# Nanobody substitutions against a microsporidian small nuclear ribonucleoprotein

The target is a small nuclear ribonucleoprotein from Microsporidia, possibly a single domain of it: MEVDYSAMYSNFIGKQIKVQICDGSEYKGTSIAIDVYLNISLESAAYYNTANDAVVYYSSLFIKGSYIDHIALENQ

The starting nanobody (VHH), numbered sequentially along its chain, is: QLQLVESGGGLVQAGGSLRLSCTASGSIIRMGWFRQGPGKEREFVAVIYWSSGDTYYVDSVKGRFTISRDNAKNTLYLQMNSLKSEDTAVYYCAAVFSDPENTFYWGKGTRVTVSS

Backbone model:
């Protein structure tokens, strides 16, 4: 028996995405995994804080799905 | 602007029923429901593909919850029957829109409380 938990977000996996956080901040990076709880593993990510213009870079990071407002494909 | 507006949440006794609605303002590829119970991670509940009408559910709600849509109203529904205390959660409408290209949104959520 197979349940396709990824049906909502499968076309975002393996892509360059923007992850919009509920507090207004955002991450941009390559999604390598998205689970059924919308937890996301990003590689080569950039974090854009709401408090200032500084960008923080991560080689990899994990974002809890409960923090996420929406996800968009980054074109090109 | 893309919008998702949920309604229908409330307080209900165990064994009861509620119907959730979510109206979208865009071109839909698929829509679904997620929920977050107290102290838990947000979890998948159900999805419907807008064009085909194909549906998928998490096992814990099969036979009790029915996802459906009304294409004319651009509206998603979740009929919840035989509610249990563990169904208590904030229920989030979710959508993938085709315009702008492949954008996944959550709604603000609607609270469902199932009392024993």

All structures and binding effects here are computed rather than measured, so they may be mistaken.

## Y105→F

How does Y105→F look for binding? Unremarkable, with predicted binding about the same. The starting design cannot be placed reliably on the target, so binder Y105 has no contacts to compare. Phenylalanine keeps the ring, drops the hydroxyl and rests against target H70, with no evident benefit. The starting sequence remains the working design.

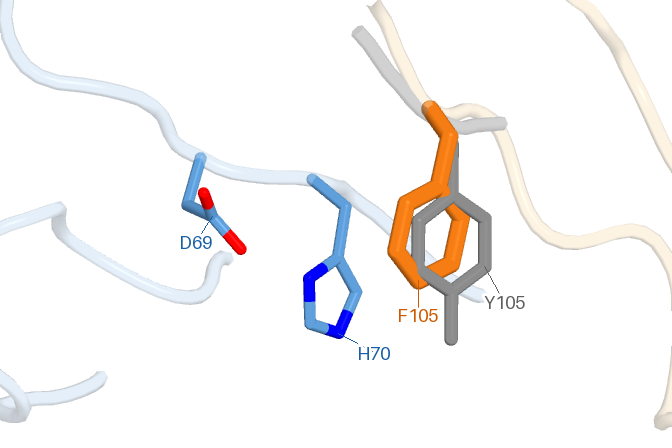
Y105→F near target D69 and H70, with the old side chain in gray, the new one in orange and target residues in blue. Dashes in these pictures mark polar contacts in a single prediction; the text goes by what most predictions agree on, which may be fewer bonds.

## F104→Y

Could F104→Y cost the binder some of its grip on the target? Yes, the predicted grip loosens, and the substitution is dropped. Tyrosine adds a polar hydroxyl to the tip of a nonpolar ring. Neither version has a trustworthy placement on the target, so contacts cannot explain the loss.

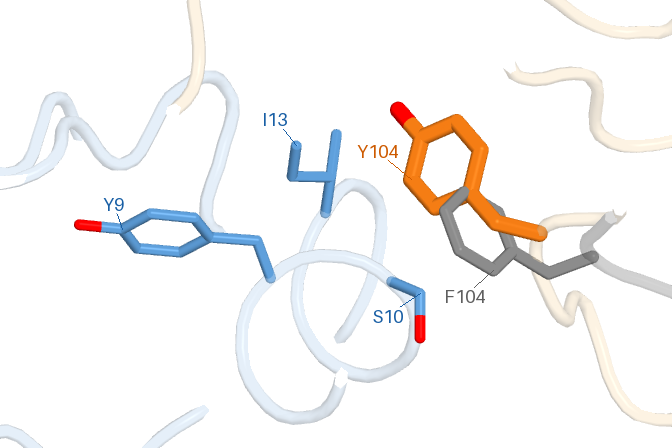
F104→Y, with the old binder laid onto the new pose, near target Y9, S10 and I13.

## Y49→R

Which better describes the Y49→R candidate: a stronger binder than the working design, or a weaker one? Neither; it is predicted to bind about equally. An aromatic ring gives way to a flexible, positively charged side chain, but the binding arrangement is uncertain both before and after. The binder keeps Y49.

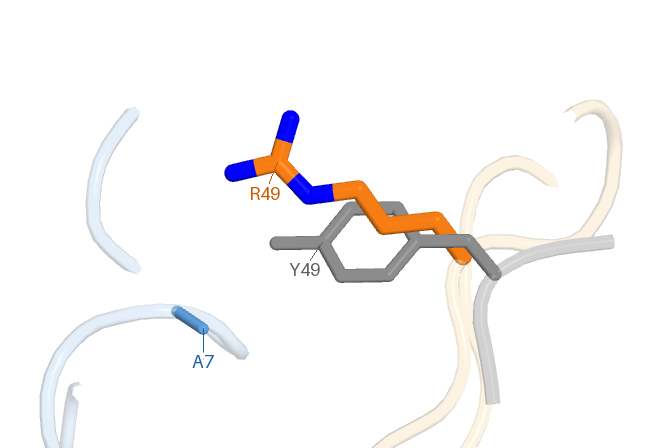
Y49→R, shown with target A7.

## T103→S

What effect does T103→S have on how well the binder recognises the target? Predicted recognition improves, and this candidate becomes the working design. Where the earlier placement is uncertain, binder S103 now lies against A72 in a target strand. Serine keeps threonine's hydroxyl but lacks its methyl branch, which suggests that a smaller side chain fits more easily beside this strand.

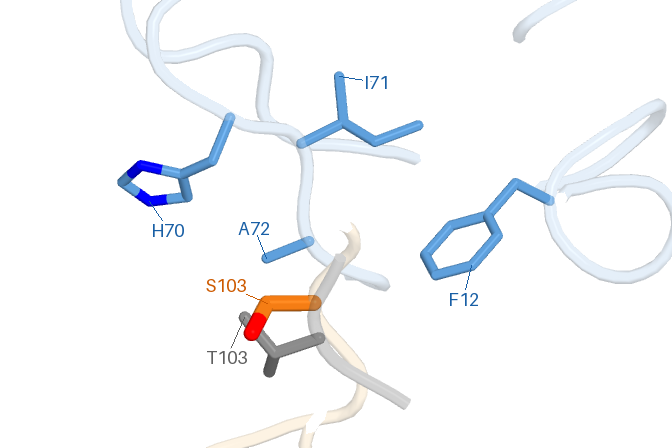
T103→S, shown with target F12, H70, I71 and A72.

## V96→M

How does binding look with V96→M? Poor; it is predicted to deteriorate. Binder V96 touches M8 and F12, two nonpolar residues in a target helix, whereas the methionine candidate has no dependable placement. Both side chains are hydrophobic, so the likelier problem is shape: methionine may be too long for a space that suits compact valine. V96 stays.

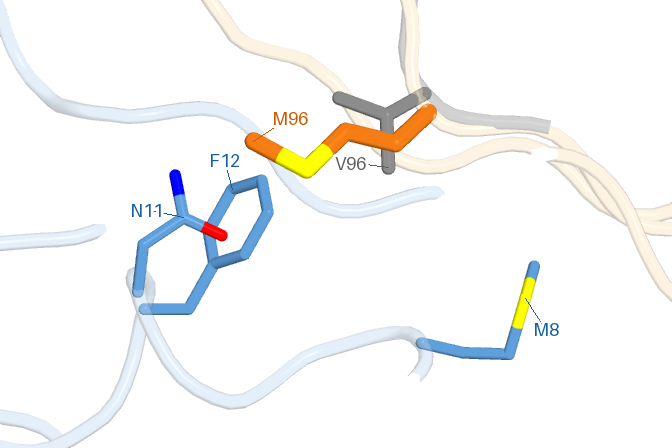
V96→M, shown with target M8, N11 and F12.

## Y105→Q

Could Y105→Q weaken the binder's hold? Yes, the modelled hold slackens, so tyrosine stays. Binder Y105 lies against target H70 and hydrogen-bonds to it, while glutamine keeps the contact without the bond. Binder W106 also loses target I68, although binder F44 gains target M8. A flexible amide may support this part of the interface less well than a flat ring.

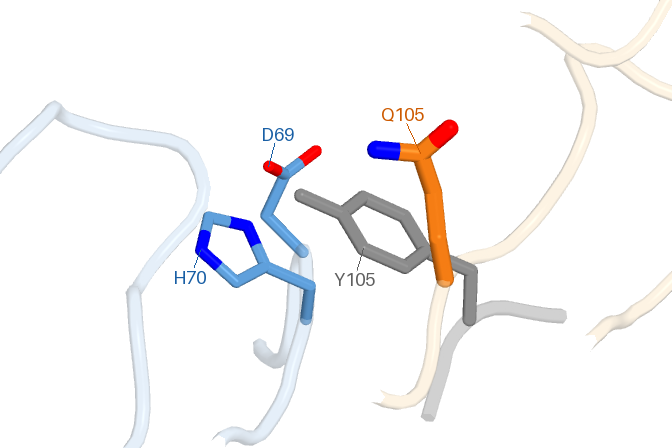
Y105→Q beside target D69 and H70.

## V47→D

Is the V47→D candidate a stronger binder than the working design, or a weaker one? A stronger one, by prediction, and D47 is carried forward with S103. Binder V47 rests on target M8, whereas aspartate only grazes target S6 and M8.

Elsewhere, binder A94 gains contact with target M8, binder R30 loses hydrogen bonds to target N11 and the M8 backbone, and binder F44 leaves target Y5. These changes, mostly losses, do not explain the improvement.

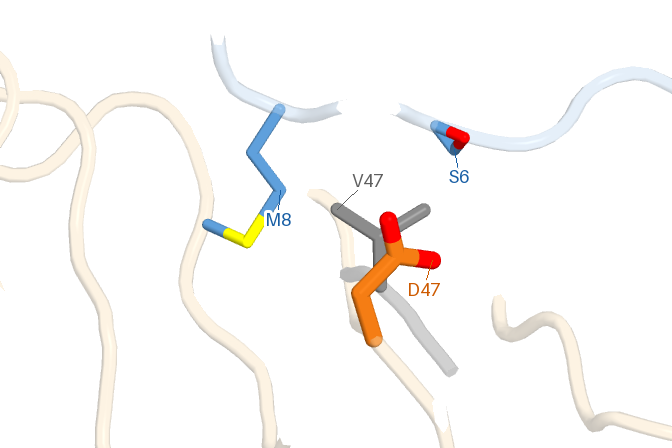
V47→D, shown with target S6 and M8.

## N102→I

What does N102→I mean for recognition of the target? Recognition is predicted to improve, and I102 joins the working design. Binder N102 touches target L73 and shares a backbone hydrogen bond with it. Isoleucine keeps both interactions and also reaches target F12, while binder Q36 loses target Y37. A hydrophobic side chain probably suits the nonpolar surface of F12 and L73 better than an amide, which prefers water or polar partners.

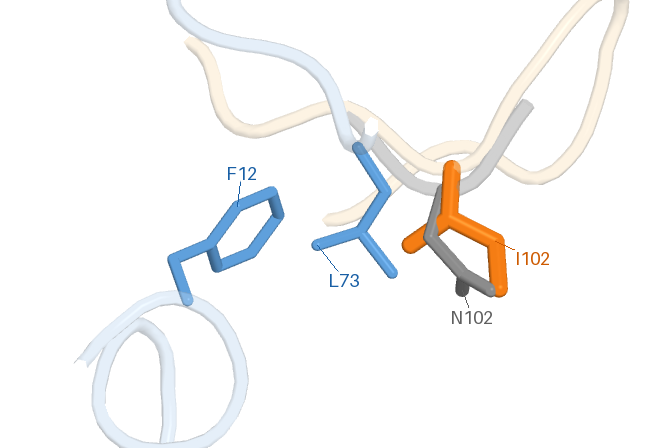
N102→I beside target F12 and L73.

## F104→V

How does F104→V look for binding? Very poor; predicted binding deteriorates sharply, and F104 stays. Binder F104 nestles among target M8, Y9, F12, L38 and I71. Valine keeps the backbone hydrogen bond with I71, but its side chain reaches only M8 and F12.

Binder D47 and A94 also lose target M8, and binder I102 loses target F12. New contacts from binder E41 to target V36 and from binder W106 to target Y9 do not compensate. Valine probably leaves much of a hydrophobic pocket empty.

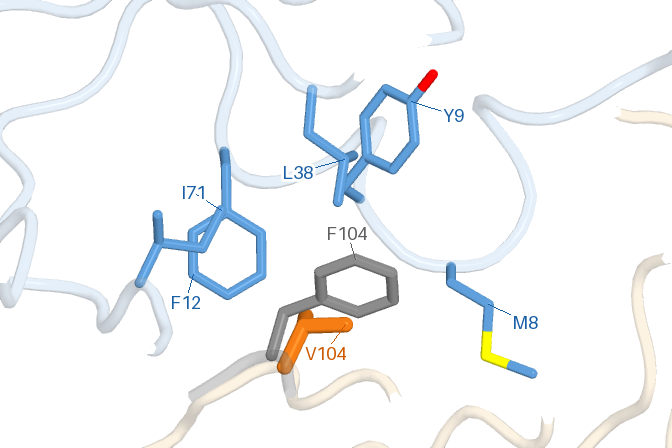
F104→V, shown with target M8, Y9, F12, L38 and I71.

## G32→K

Could G32→K cost the binder some grip? Yes, the predicted grip loosens greatly, and glycine stays. Binder G32 only brushes target M8. Lysine makes fuller contact with it, but binder D47 loses M8 and binder F34 loses target Y9. A long, charged side chain next to nonpolar M8 may disturb the surrounding fit, so a new contact need not be a net gain.

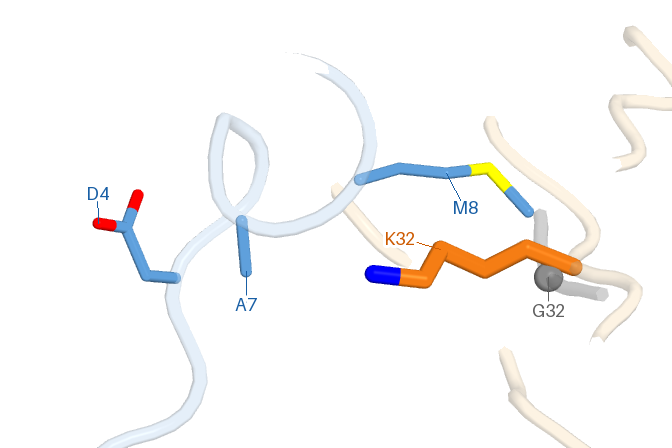
G32→K, shown with target D4, A7 and M8.

## I102→W

Which better describes I102→W: stronger than the working design, or weaker? Weaker, according to the prediction, so isoleucine is retained. Tryptophan preserves the contact and backbone hydrogen bond with target L73, but loses isoleucine's contact with target F12. Hydrophobic character alone seems insufficient here, perhaps because the broad, rigid ring cannot fit against both residues at once.

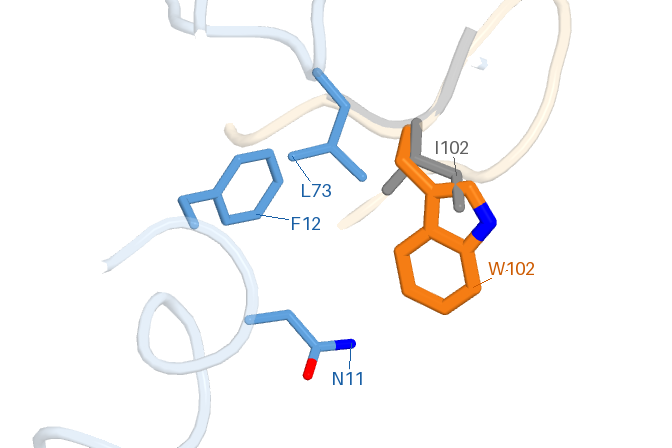
I102→W, shown with target N11, F12 and L73.

## F104→L

How does F104→L affect recognition of the target? Predicted recognition suffers, and phenylalanine stays. Leucine still meets target M8, Y9, F12 and I71 and keeps the backbone bond, but misses L38. Binder F34, E41 and D47 lose target Y9, Y37 and M8, respectively. The penalty is milder than with valine, consistent with a pocket that leucine fills partly and phenylalanine more completely.

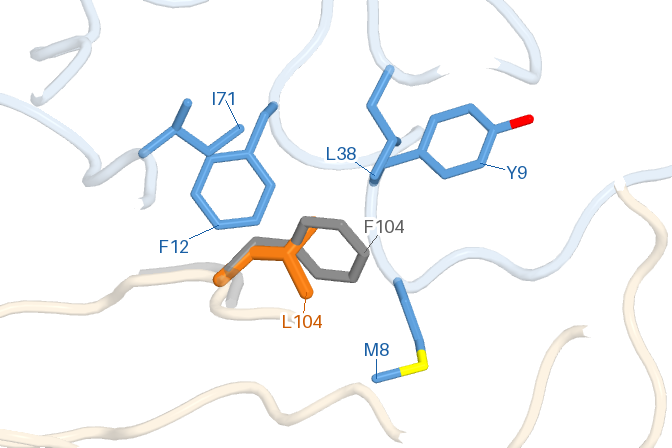
F104→L, shown with target M8, Y9, F12, L38 and I71.

## D47→M

What is the outlook for binding with D47→M? Unremarkable, with predicted binding essentially unchanged, so D47 stays. In the working design, binder D47 contacts target M8, and methionine adds target A7. Binder R30 regains its hydrogen bonds to target N11 and the M8 backbone, binder F34 trades target Y9 for Y5, and binder A94 loses target M8. These shifts may cancel out, and a negative charge does not appear necessary at position 47.

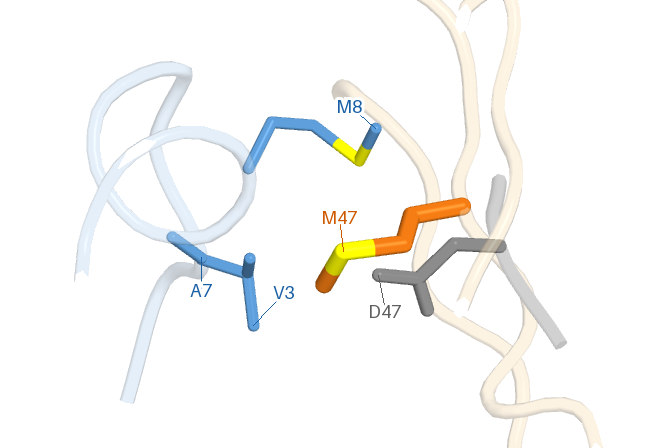
D47→M, shown with target V3, A7 and M8.

## E101→W

Might E101→W loosen the binder's grip? Yes, the computed grip is far weaker, and glutamate stays. Binder E101 forms a salt bridge with target K18 and touches A72. Tryptophan touches target A72 and N75 but has no charge to pair with the lysine. Binder F34 and D47 also lose target Y9 and M8, respectively. The missing charge pair is the likeliest cause, though those other losses may contribute.

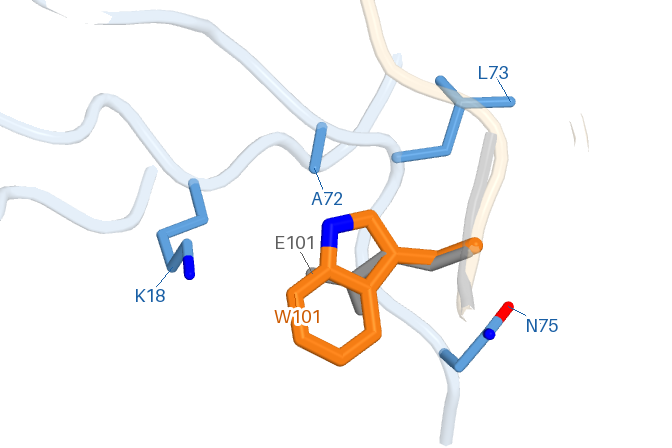
E101→W, shown with target K18, A72, L73 and N75.

## R30→T

Does R30→T give a stronger binder than the working design, or a weaker one? A weaker one is predicted, so arginine stays. Binder R30 lies along target A7 and M8 and hydrogen-bonds to the A7 backbone. Threonine keeps only the M8 contact. It can form hydrogen bonds too, but is probably too short to reach the same partner.

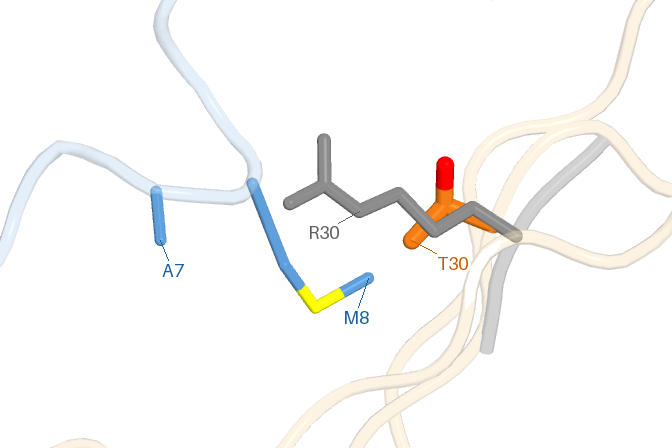
R30→T near target A7 and M8.

## G32→I

What happens to recognition of the target with G32→I? It suffers badly in the prediction, and glycine is kept. Like binder G32, isoleucine makes only glancing contact with target M8. Meanwhile, binder R30 and D47 stop resting against M8, and binder F34 loses target Y9. Since charged lysine and nonpolar isoleucine both do so poorly, position 32 probably has little room for bulk of either kind.

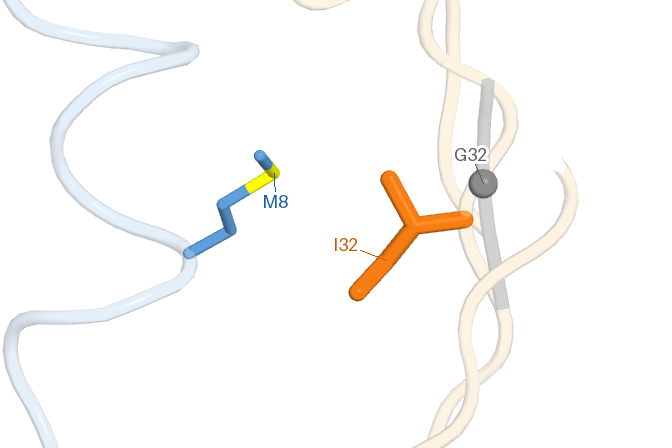
G32→I, shown with target M8.

## S103→T

How does S103→T look for binding? Very poor; restoring the starting residue makes predicted binding much worse, so serine stays. Binder S103 touches target A72, while threonine touches both A72 and H70. No lost contact accounts for so large a drop. The extra methyl group may crowd the target strand, an inference that agrees with the earlier gain from T103→S.

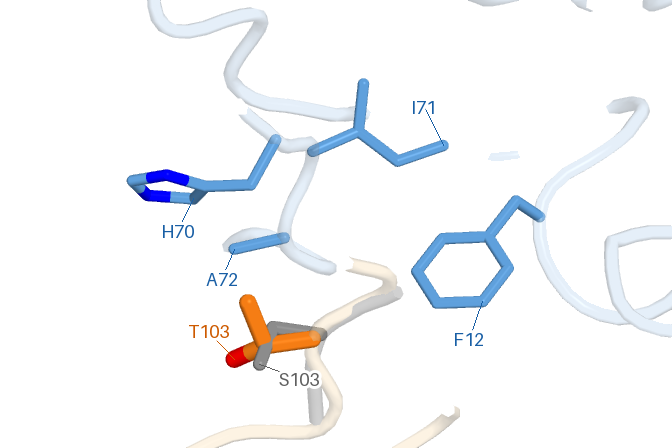
S103→T, shown with target F12, H70, I71 and A72.

## Y105→H

Could Y105→H cost the binder some of its hold? No, the predicted hold stays much as before, and the working design keeps tyrosine. Histidine lies against target H70 without the hydrogen bond that binder Y105 makes. With phenylalanine also neutral in the starting design and glutamine worse, a ring at this position seems to matter more than the bond.

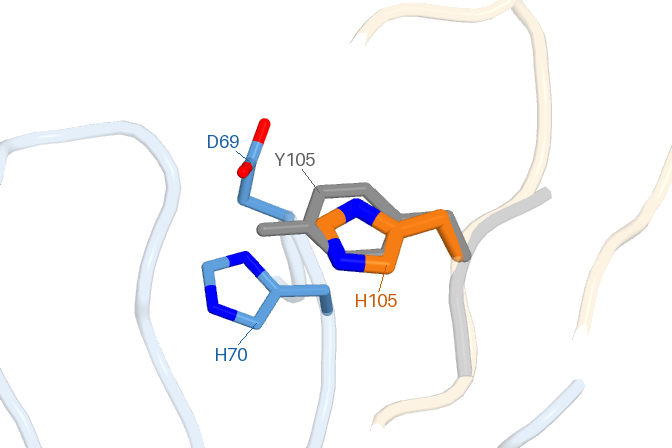
Y105→H beside target D69 and H70.

## V47→D + N102→I + T103→S

The best design in the series carries V47→D + N102→I + T103→S. It is predicted to bind far better than the starting design, with moderate confidence in the modelled interface.

Its sequence is: QLQLVESGGGLVQAGGSLRLSCTASGSIIRMGWFRQGPGKEREFVADIYWSSGDTYYVDSVKGRFTISRDNAKNTLYLQMNSLKSEDTAVYYCAAVFSDPEISFYWGKGTRVTVSS

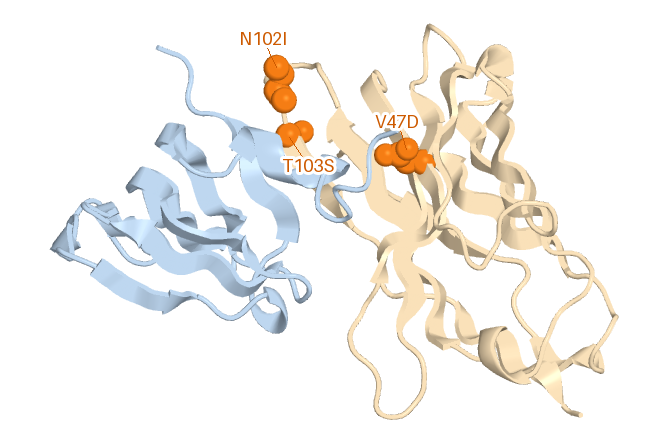
The whole final complex, with the target in pale blue, the binder in pale orange and the side chains of V47→D + N102→I + T103→S as orange spheres.

What does this target want from a binder? The predictions favor a binder segment, residues 101 to 106, that runs along the target strand from H70 to L73 and pairs with its backbone through positions 102 and 104. Phenylalanine at 104 suits the pocket formed by target M8, Y9, F12, L38 and I71, and isoleucine at 102 spans target F12 and L73. Around them, the preferred residues are glutamate at 101 opposite target K18, small serine at 103 and an aromatic ring at 105 against target H70. Binder W106, never varied, covers target L38 and I68.

Around target M8, the predictions favor long, hydrogen-bonding arginine at binder position 30, glycine at 32 and compact valine at 96, with binder F34 and A94 adding contacts. At 47, aspartate does better than valine, and methionine does about as well as aspartate.

The largest predicted penalties come from adding bulk at 32, replacing the charge at 101 with tryptophan, restoring threonine at 103 and shrinking 104 to valine. The predictions also disfavor threonine at 30, methionine at 96, tryptophan at 102, leucine or tyrosine at 104 and glutamine at 105.